# Editing an antibody Fv against a Pseudomonas NIPSNAP domain-containing protein

Target, a NIPSNAP domain-containing protein from Pseudomonas: MITCHVRYVIDPYQLTEFEAYAKAWLDIVERLGGTHHGYFLPSEGASNIAYCLFSFPSLADYESYRHIALTDPQSTALVESLVQKKFIVSYERSFLRPLLP

Starting Fv, numbered sequentially along each chain: VH: EVQLLESGGGLVQPGGSLRLSCAASGFDIRYYSTSWVRQAPGKGLEWVSSIFGLAGLTYYADSVKGRFTISRDNSKNTLYLQMNSLRAEDTAVYYCARLYYSYGRLFRSRWVWGQGTTVTVSS VL: QAVLTQPASLSASPGASASLTCTLRSGINVGSKFIYWYQQKPGSPPQYLLRYRSDSFKQQGSGVPSRFSGSKDASANAGILLISGLQSEDEADYYCMIYLGVAVVFGGGTKLTVL

Computed backbone of the complex, before any changes:
Amino acid sequence: MITCHVRYVIDPYQLTEFEAYAKAWLDIVERLGGTHHGYFLPSEGASNIAYCLFSFPSLADYESYRHIALTDPQSTALVESLVQKKFIVSYERSFLRPLLP
Amino acid sequence: EVQLLESGGGLVQPGGSLRLSCAASGFDIRYYSTSWVRQAPGKGLEWVSSIFGLAGLTYYADSVKGRFTISRDNSKNTLYLQMNSLRAEDTAVYYCARLYYSYGRLFRSRWVWGQGTTVTVSS
Amino acid sequence: QAVLTQPASLSASPGASASLTCTLRSGINVGSKFIYWYQQKPGSPPQYLLRYRSDSFKQQGSGVPSRFSGSKDASANAGILLISGLQSEDEADYYCMIYLGVAVVFGGGTKLTVL
């Protein structure tokens, strides 16, 4: 199992747009064979940093997911909205080995 | 508790129209994908249509494209299926369901089906 | 050609095990899919049982007994629902399901009879 951690630098004046984007990815990751562990939005501290975690059985499965997502109609619509509104400034992905009980 | 309750089924002639409703409680349909699934008498389950998340994108099975329209009224927390140009093969129990969203271990059970509403298309 | 194929019926004795198969159409690899399983009793809507992708990547439905489990047969390109220690209340129709793009696809269902 591999877990992808994403750190987002977001536009703090477009949190509503980011939330809608994030909620849609919960559906997409599930439908494309992953498990989403949720989004963590700004509360106290930095106003423009958000996180998410999601998992796939392997890096190969993650790579396949990425290729499928490029042509998925729902993900394509979300990317078009992101390009238009620019509510995500940048992001960083890390691939982690989960330690679970 | 998450619940879905269908209504609006009945007897209709071929070529007729009918609108089904699905009242949702325990969650906000604006933020979650919801679907219609049907089951003809003595037959298996067939996905009909889905409406996705906040963007409200809609998708249909090939067998109903152009005849059925899925929609929702967020103020009433209600999903709809407008069925036009009905055919005998549309005769089924129609279920409202949450099929797409699985939110990790924070939710115990998120796949919910209504009890169904029966549509009969015959002359 | 059907996307998902299930045998129409299966019979097994109380206390035995039943192995219900869900075969994917050629061109869709079972290894890359979560296989979802639903139970339906007469007069009732379907109930979610479990989903399975691998032994380390699966989920049991809330309140579903551990005698229900998922697996795969890669050589047959099939998902499998195993029901051990069969009880009379396990008599039902069983459906497999996958996502295929934005679409939801169900198998034809298997009627399990416990004799």

Every structure and binding outcome described here is computed, not measured.

## Candidate 1

Phenylalanine goes in place of VH Tyr101 in CDR-H3, and methionine in place of VL Phe34 in CDR-L1. Predicted binding strength seems lower than for the parent sequence, which is the starting Fv. The edits remove a hydroxyl and trade a ring for a flexible chain, but neither Fv is placed reliably on the target, so contacts cannot explain the drop.

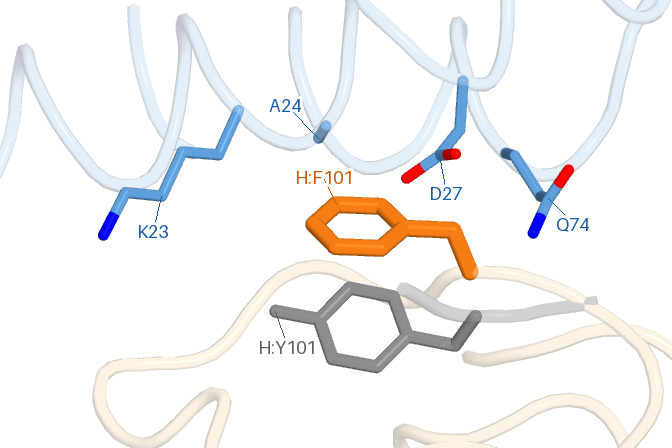
Phenylalanine in place of VH Tyr101 near target Lys23, Asp27 and Gln74, with the parent overlaid on the candidate's pose (old side chain gray, new orange, target blue). Throughout, dashed lines are the polar contacts of just the one model drawn; the text follows the consensus of the predictions, so the two can differ.

## Candidate 2

The edit is leucine in place of VL Tyr99, in CDR-L3. The model estimates that it diminishes binding. Leucine keeps the position hydrophobic but gives up the ring and hydroxyl. The binding geometry is uncertain before and after, and the tyrosine stays.

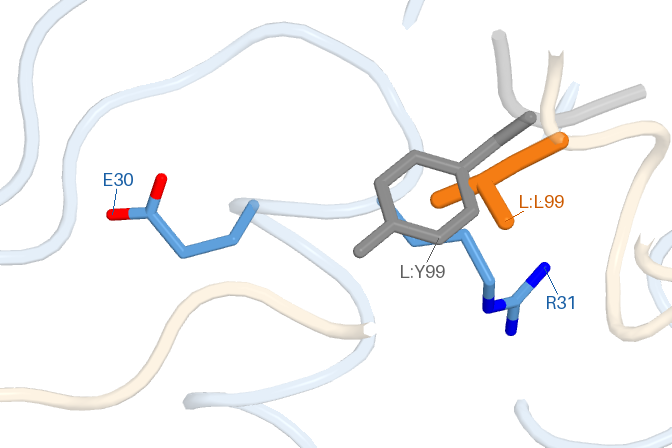
Leucine in place of VL Tyr99, with target Glu30 and Arg31.

## Candidate 3

With phenylalanine in place of VH Leu54 in CDR-H2 and aspartate in place of VL Tyr99, predicted affinity for the target falls. One edit adds bulk and the other a negative charge. There is no dependable structure to interpret, and neither edit can be blamed alone.

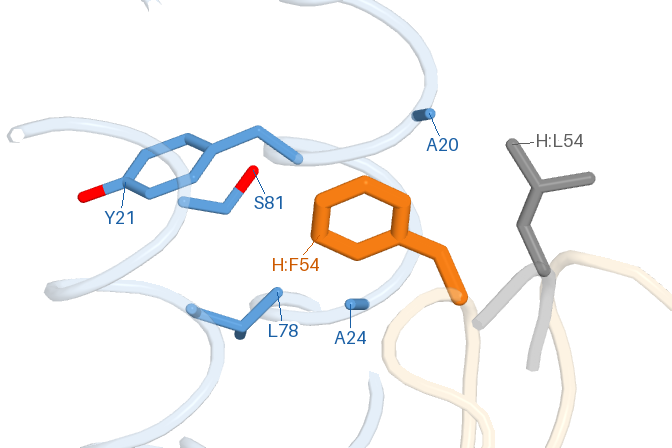
Phenylalanine in place of VH Leu54, with target Ala20, Tyr21, Ala24 and Leu78.

## Candidate 4

Given leucine in place of VH Phe52 in CDR-H2 and asparagine in place of VL Arg51 in the framework, modelled binding suffers. The Fv loses an aromatic ring and a long, positively charged side chain. Its placement remains unresolved, so the cause is unclear, and both edits are dropped.

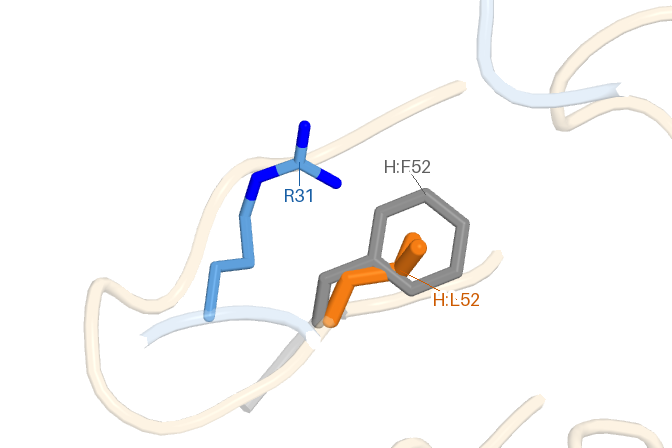
Leucine in place of VH Phe52 near target Arg31, with the parent overlaid on the candidate's pose.

## Candidate 5

This candidate has tyrosine in place of VL Arg53 in CDR-L2 and threonine in place of VL Val102 in CDR-L3. From what the model says, the pair likely diminishes binding. Tyrosine removes a positive charge, while threonine keeps valine's shape but is more polar. No trustworthy contacts are available to explain the result.

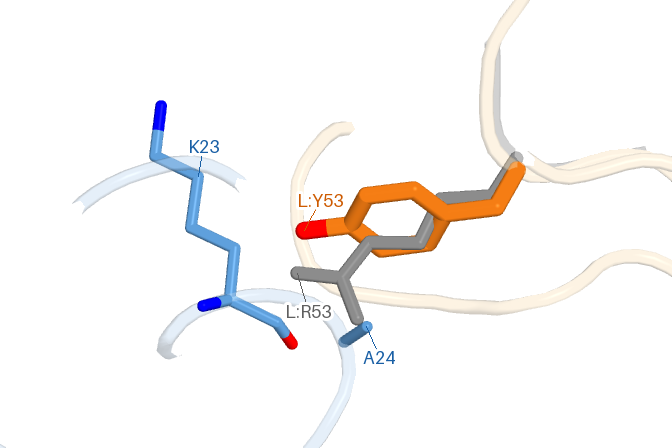
Tyrosine in place of VL Arg53 near target Lys23 and Ala24, with the parent overlaid on the candidate's pose.

## Candidate 6

Aspartate goes in place of VH Tyr31 in CDR-H1, and leucine in place of VH Gly104 in CDR-H3. Computed binding seems weaker than for the parent sequence. Losing an aromatic surface or a flexible glycine could matter, but without a settled pose this is conjecture. The starting Fv remains the parent.

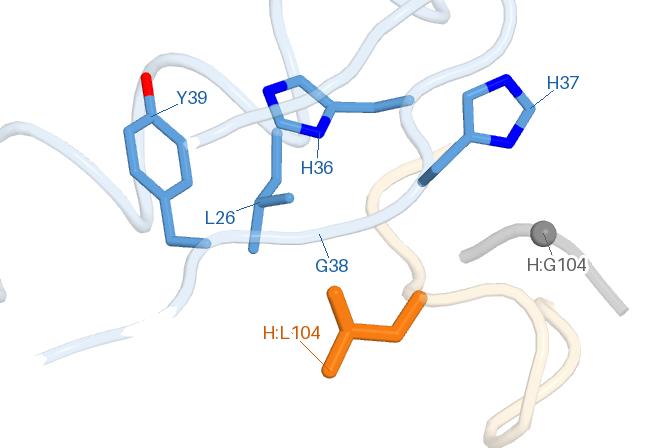
Leucine in place of VH Gly104 near target Leu26, His36 and His37, with the parent overlaid on the candidate's pose.

## Candidate 7

The edit is glutamine in place of VL Phe34, in CDR-L1. The model estimates that it boosts binding greatly. The Fv now adopts a well-defined pose, with VL Gln34 resting against target Gly33 in a loop. Glycine leaves its backbone exposed, and a slimmer, polar side chain may suit that surface better than a phenyl ring, although no hydrogen bond is seen. This candidate becomes the parent sequence.

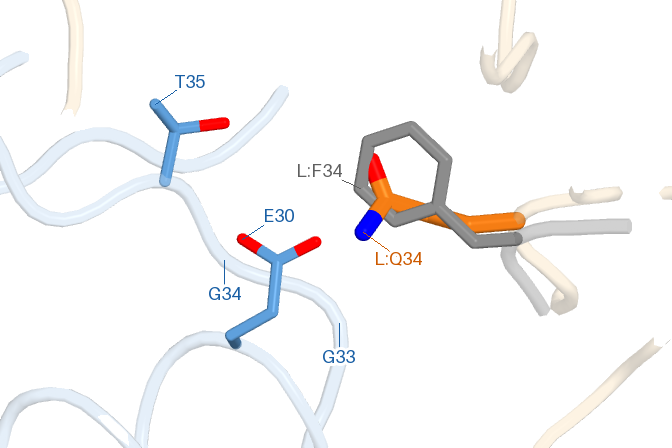
Glutamine in place of VL Phe34, with target Glu30, Gly33, Gly34 and Thr35.

## Candidate 8

With asparagine in place of VL Tyr36 in CDR-L1, the expected affinity falls. The tyrosine lies against target Glu30 and hydrogen-bonds to it, whereas asparagine makes no consistent contact with the target. Asparagine can also donate a hydrogen bond, but it is probably too short to reach. The tyrosine is kept.

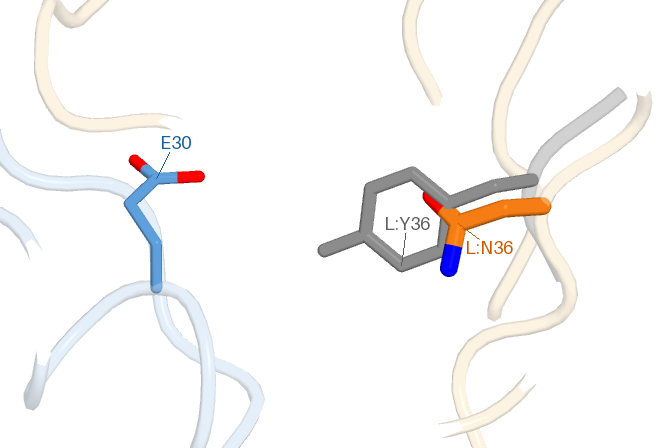
Asparagine in place of VL Tyr36, with target Glu30.

## Candidate 9

As for glutamate in place of VH Tyr32 in CDR-H1, predicted binding suffers badly. The tyrosine leans on target Lys23, and after the edit the Fv has no reliable placement. Glutamate might seem a natural partner for lysine, but a ring may be better at covering its hydrocarbon stem, and nearby target Asp27 could repel an acid. The edit is discarded.

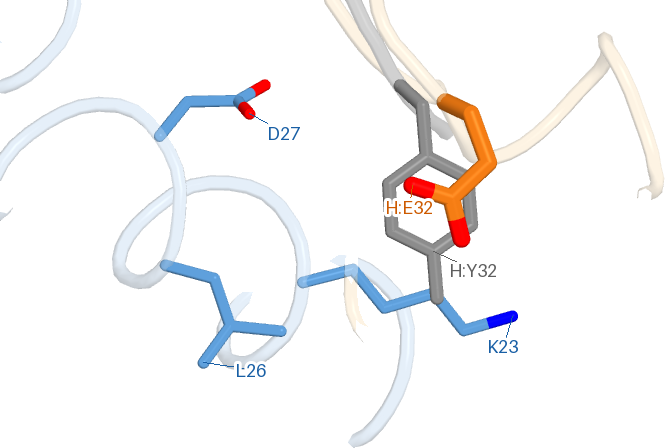
Glutamate in place of VH Tyr32, with target Lys23, Leu26 and Asp27.

## Candidate 10

Tyrosine goes in place of VH Trp111 in CDR-H3, and leucine in place of VL Val102. According to the model, the pair likely enhances binding. Tyrosine preserves tryptophan's packing against target Glu30 and adds a hydrogen bond to it. Leucine touches target Pro73, as valine does. Elsewhere, VH Tyr59 loses contact with target Pro73, and VH Leu106 with target Phe40.

The new hydrogen bond is a plausible source of the gain, though the edits are not tested separately. Both pass into the parent sequence.

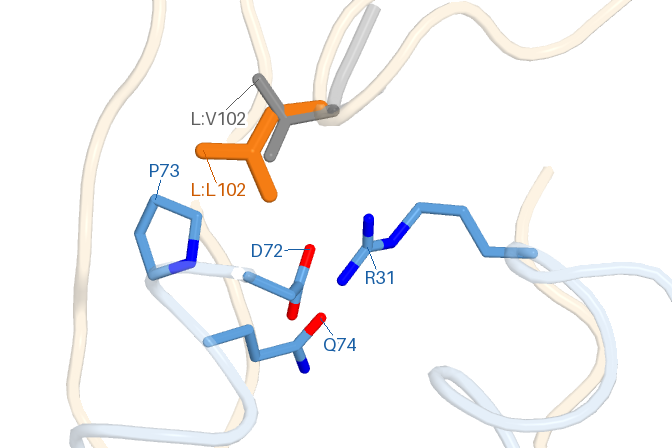
Leucine in place of VL Val102, with target Arg31, Asp72, Pro73 and Gln74.

## Candidate 11

The edits are isoleucine in place of VH Leu57 in CDR-H2 and asparagine in place of VH Arg105 in CDR-H3. Predicted binding strength seems about level with the parent sequence. Isoleucine keeps leucine's contact with target Pro73 and also reaches target Gln74, while neither residue at VH position 105 engages the target steadily. The interface changes little, and the parent is retained.

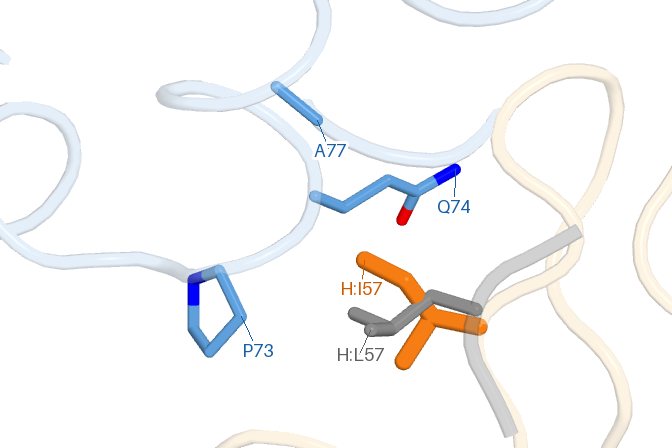
Isoleucine in place of VH Leu57, with target Pro73, Gln74 and Ala77.

## Candidate 12

Threonine goes in place of VH Ser102 in CDR-H3, and valine returns in place of VL Leu102. The model estimates that together they boost binding. The serine only grazes target Leu26, threonine has no lasting target contact, and valine meets target Pro73 just as leucine does.

The new contacts appear elsewhere: VH Leu54 meets target Leu78, VH Leu57 meets target Gln74, and VH Arg98 forms a salt bridge with target Asp27. This suggests an indirect effect on how the loops seat, which either edit could cause. Both are carried forward.

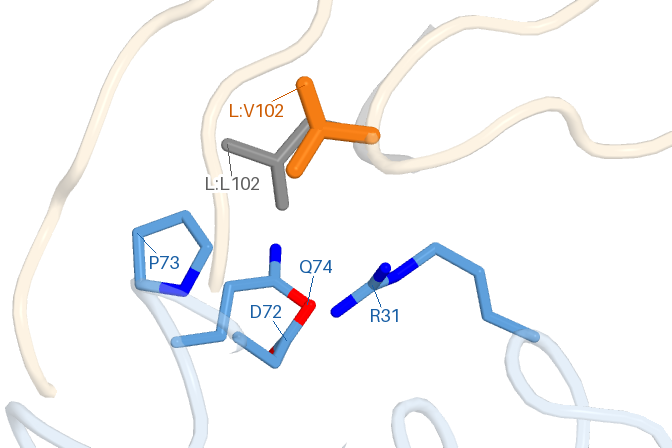
Valine in place of VL Leu102, with target Arg31, Asp72, Pro73 and Gln74.

## Candidate 13

With valine in place of VH Leu54 in CDR-H2, computed affinity falls sharply. Leucine spans target Ala20 and Leu78, both in helices, while valine reaches only Ala20. Valine is also hydrophobic but shorter, so the position appears to need enough length to bridge this nonpolar patch. Leucine stays.

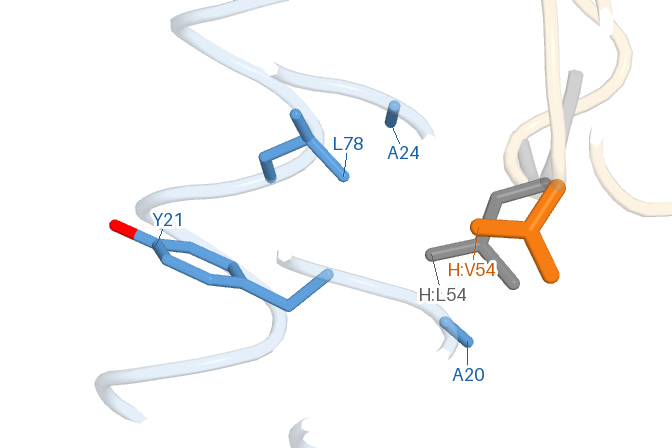
Valine in place of VH Leu54, with target Ala20, Tyr21, Ala24 and Leu78.

## Candidate 14

Given proline in place of VH Tyr100 in CDR-H3 and methionine in place of VL Tyr99 in CDR-L3, modelled binding suffers severely. In the parent sequence, VH Tyr100 lies across target Asp27, Glu30 and Arg31, and VL Tyr99 also touches that arginine. The candidate has no dependable pose. Losing both rings probably uncovers the helix face, and proline may distort the loop, but their shares cannot be separated. Neither edit is kept.

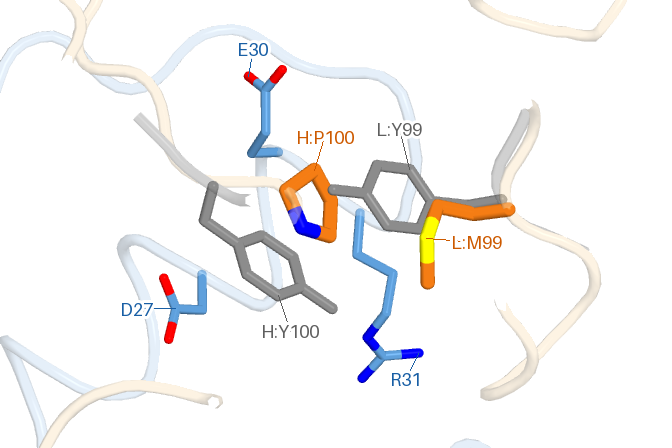
Proline in place of VH Tyr100 and methionine in place of VL Tyr99, with target Asp27, Glu30 and Arg31.

## Candidate 15

The edit is tyrosine in place of VL Gly101, in CDR-L3. From what the model says, it likely diminishes binding by a wide margin. The backbone hydrogen bond to target Arg31 survives, the new ring touches target Pro73, and VH Tyr101 gains contact with target Leu26.

However, VH Arg98 loses its salt bridge to target Asp27, and VH Tyr100 comes away from target Glu30. The added bulk may shift the Fv, trading central interactions for less useful ones. Glycine is retained.

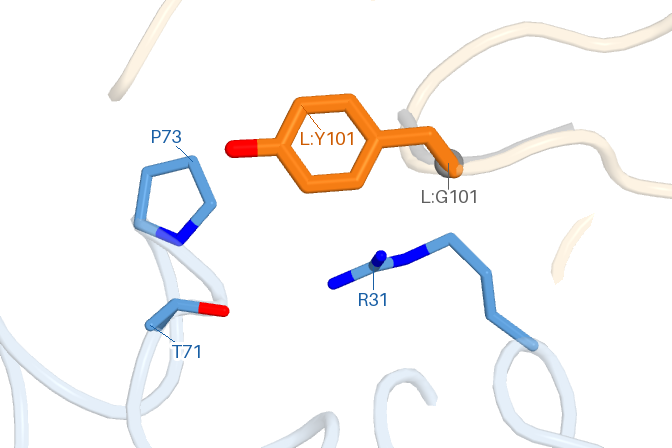
Tyrosine in place of VL Gly101, with target Arg31, Thr71 and Pro73.

## Candidate 16

Lysine goes in place of VL Val102, in CDR-L3. Predicted binding strength seems far lower than for the parent sequence. Valine sits against target Pro73, whereas the lysine variant cannot be placed with confidence. Although target Asp72 is close, a long, charged side chain may fit poorly beside the proline and be repelled by target Arg31. The parent is unchanged.

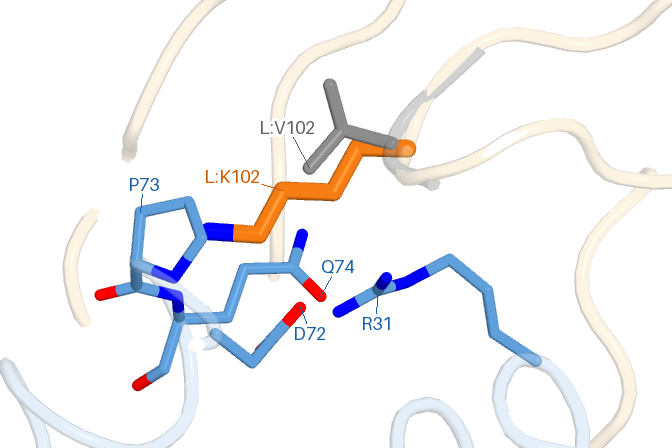
Lysine in place of VL Val102, overlaid on the parent's pose, with target Arg31, Asp72 and Pro73.

## Candidate 17

The edits are lysine in place of VH Ser33 in CDR-H1 and arginine in place of VH Phe52 in CDR-H2. The model estimates that they greatly diminish binding. Serine hydrogen-bonds to target Asp27 through its backbone and side chain, and phenylalanine lies against target Arg31 and Gln74. After the edits, the pose becomes uncertain. Lysine may be too long for serine's niche, and arginine may repel target Arg31, but neither effect is isolated. Both edits are dropped.

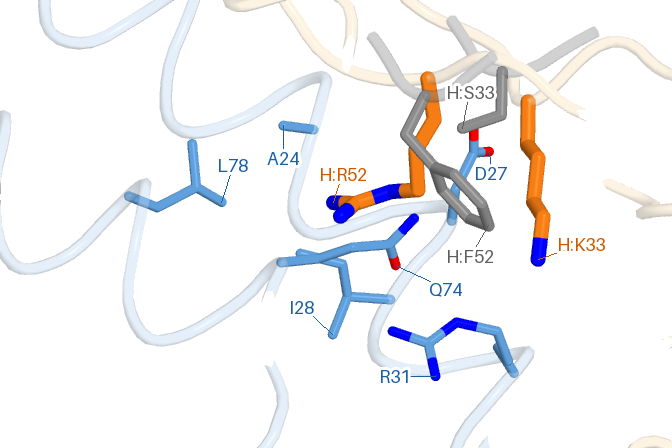
Arginine in place of VH Phe52 and lysine in place of VH Ser33, overlaid on the parent's pose, with target Asp27, Arg31 and Gln74.

## The resulting design

Candidate 12 is the best design overall: VH: EVQLLESGGGLVQPGGSLRLSCAASGFDIRYYSTSWVRQAPGKGLEWVSSIFGLAGLTYYADSVKGRFTISRDNSKNTLYLQMNSLRAEDTAVYYCARLYYTYGRLFRSRYVWGQGTTVTVSS VL: QAVLTQPASLSASPGASASLTCTLRSGINVGSKQIYWYQQKPGSPPQYLLRYRSDSFKQQGSGVPSRFSGSKDASANAGILLISGLQSEDEADYYCMIYLGVAVVFGGGTKLTVL

It is predicted to bind far better than the starting Fv, with a confidently modelled interface. It carries glutamine in place of VL Phe34, tyrosine in place of VH Trp111 and threonine in place of VH Ser102.

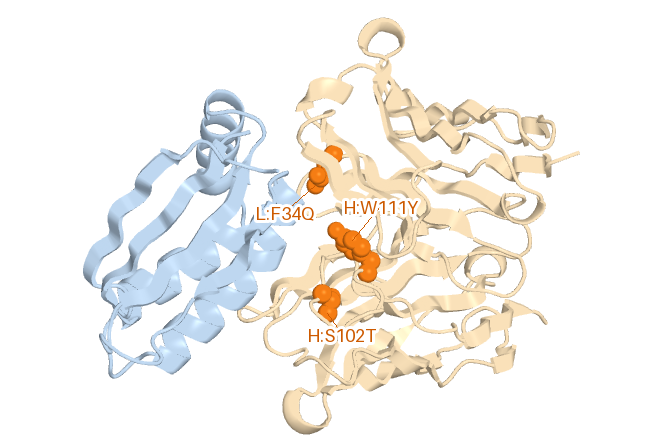
The whole final complex, with the target pale blue, the Fv pale orange and side chains that differ from the start as orange spheres.

## What this target wants from a binder

The predictions favor a binder that surrounds the helix face bearing target Asp27, Glu30 and Arg31. Asp27 takes hydrogen bonds from the small VH Ser33 and a salt bridge from VH Arg98. Glu30 takes hydrogen bonds from VL Tyr36, VH Tyr111 and the VH Tyr101 backbone, plus a salt bridge from VL Arg51. Aromatic rings supply the packing, with VH Tyr100, VH Phe52 and VL Tyr99 around target Arg31, and VH Tyr31 and Tyr32 on target Lys23.

Beside this core, the predictions favor leucine's reach at VH position 54, bridging target Ala20 and Leu78, and modest hydrophobic side chains at VH 57 and VL 102 against target Pro73. Glutamine at VL 34, next to target Gly33, gives the only gain traced to a single edit. VL Arg53 pairs with target Asp61, and VL Phe57 covers a patch around target Phe56 and Pro57, though neither is tested alone.

The predictions disfavor shortening VL Tyr36 or VH Leu54, adding bulk at VL Gly101, and putting glutamate at VH 32 or lysine at VL 102, even with an opposite charge nearby on the target.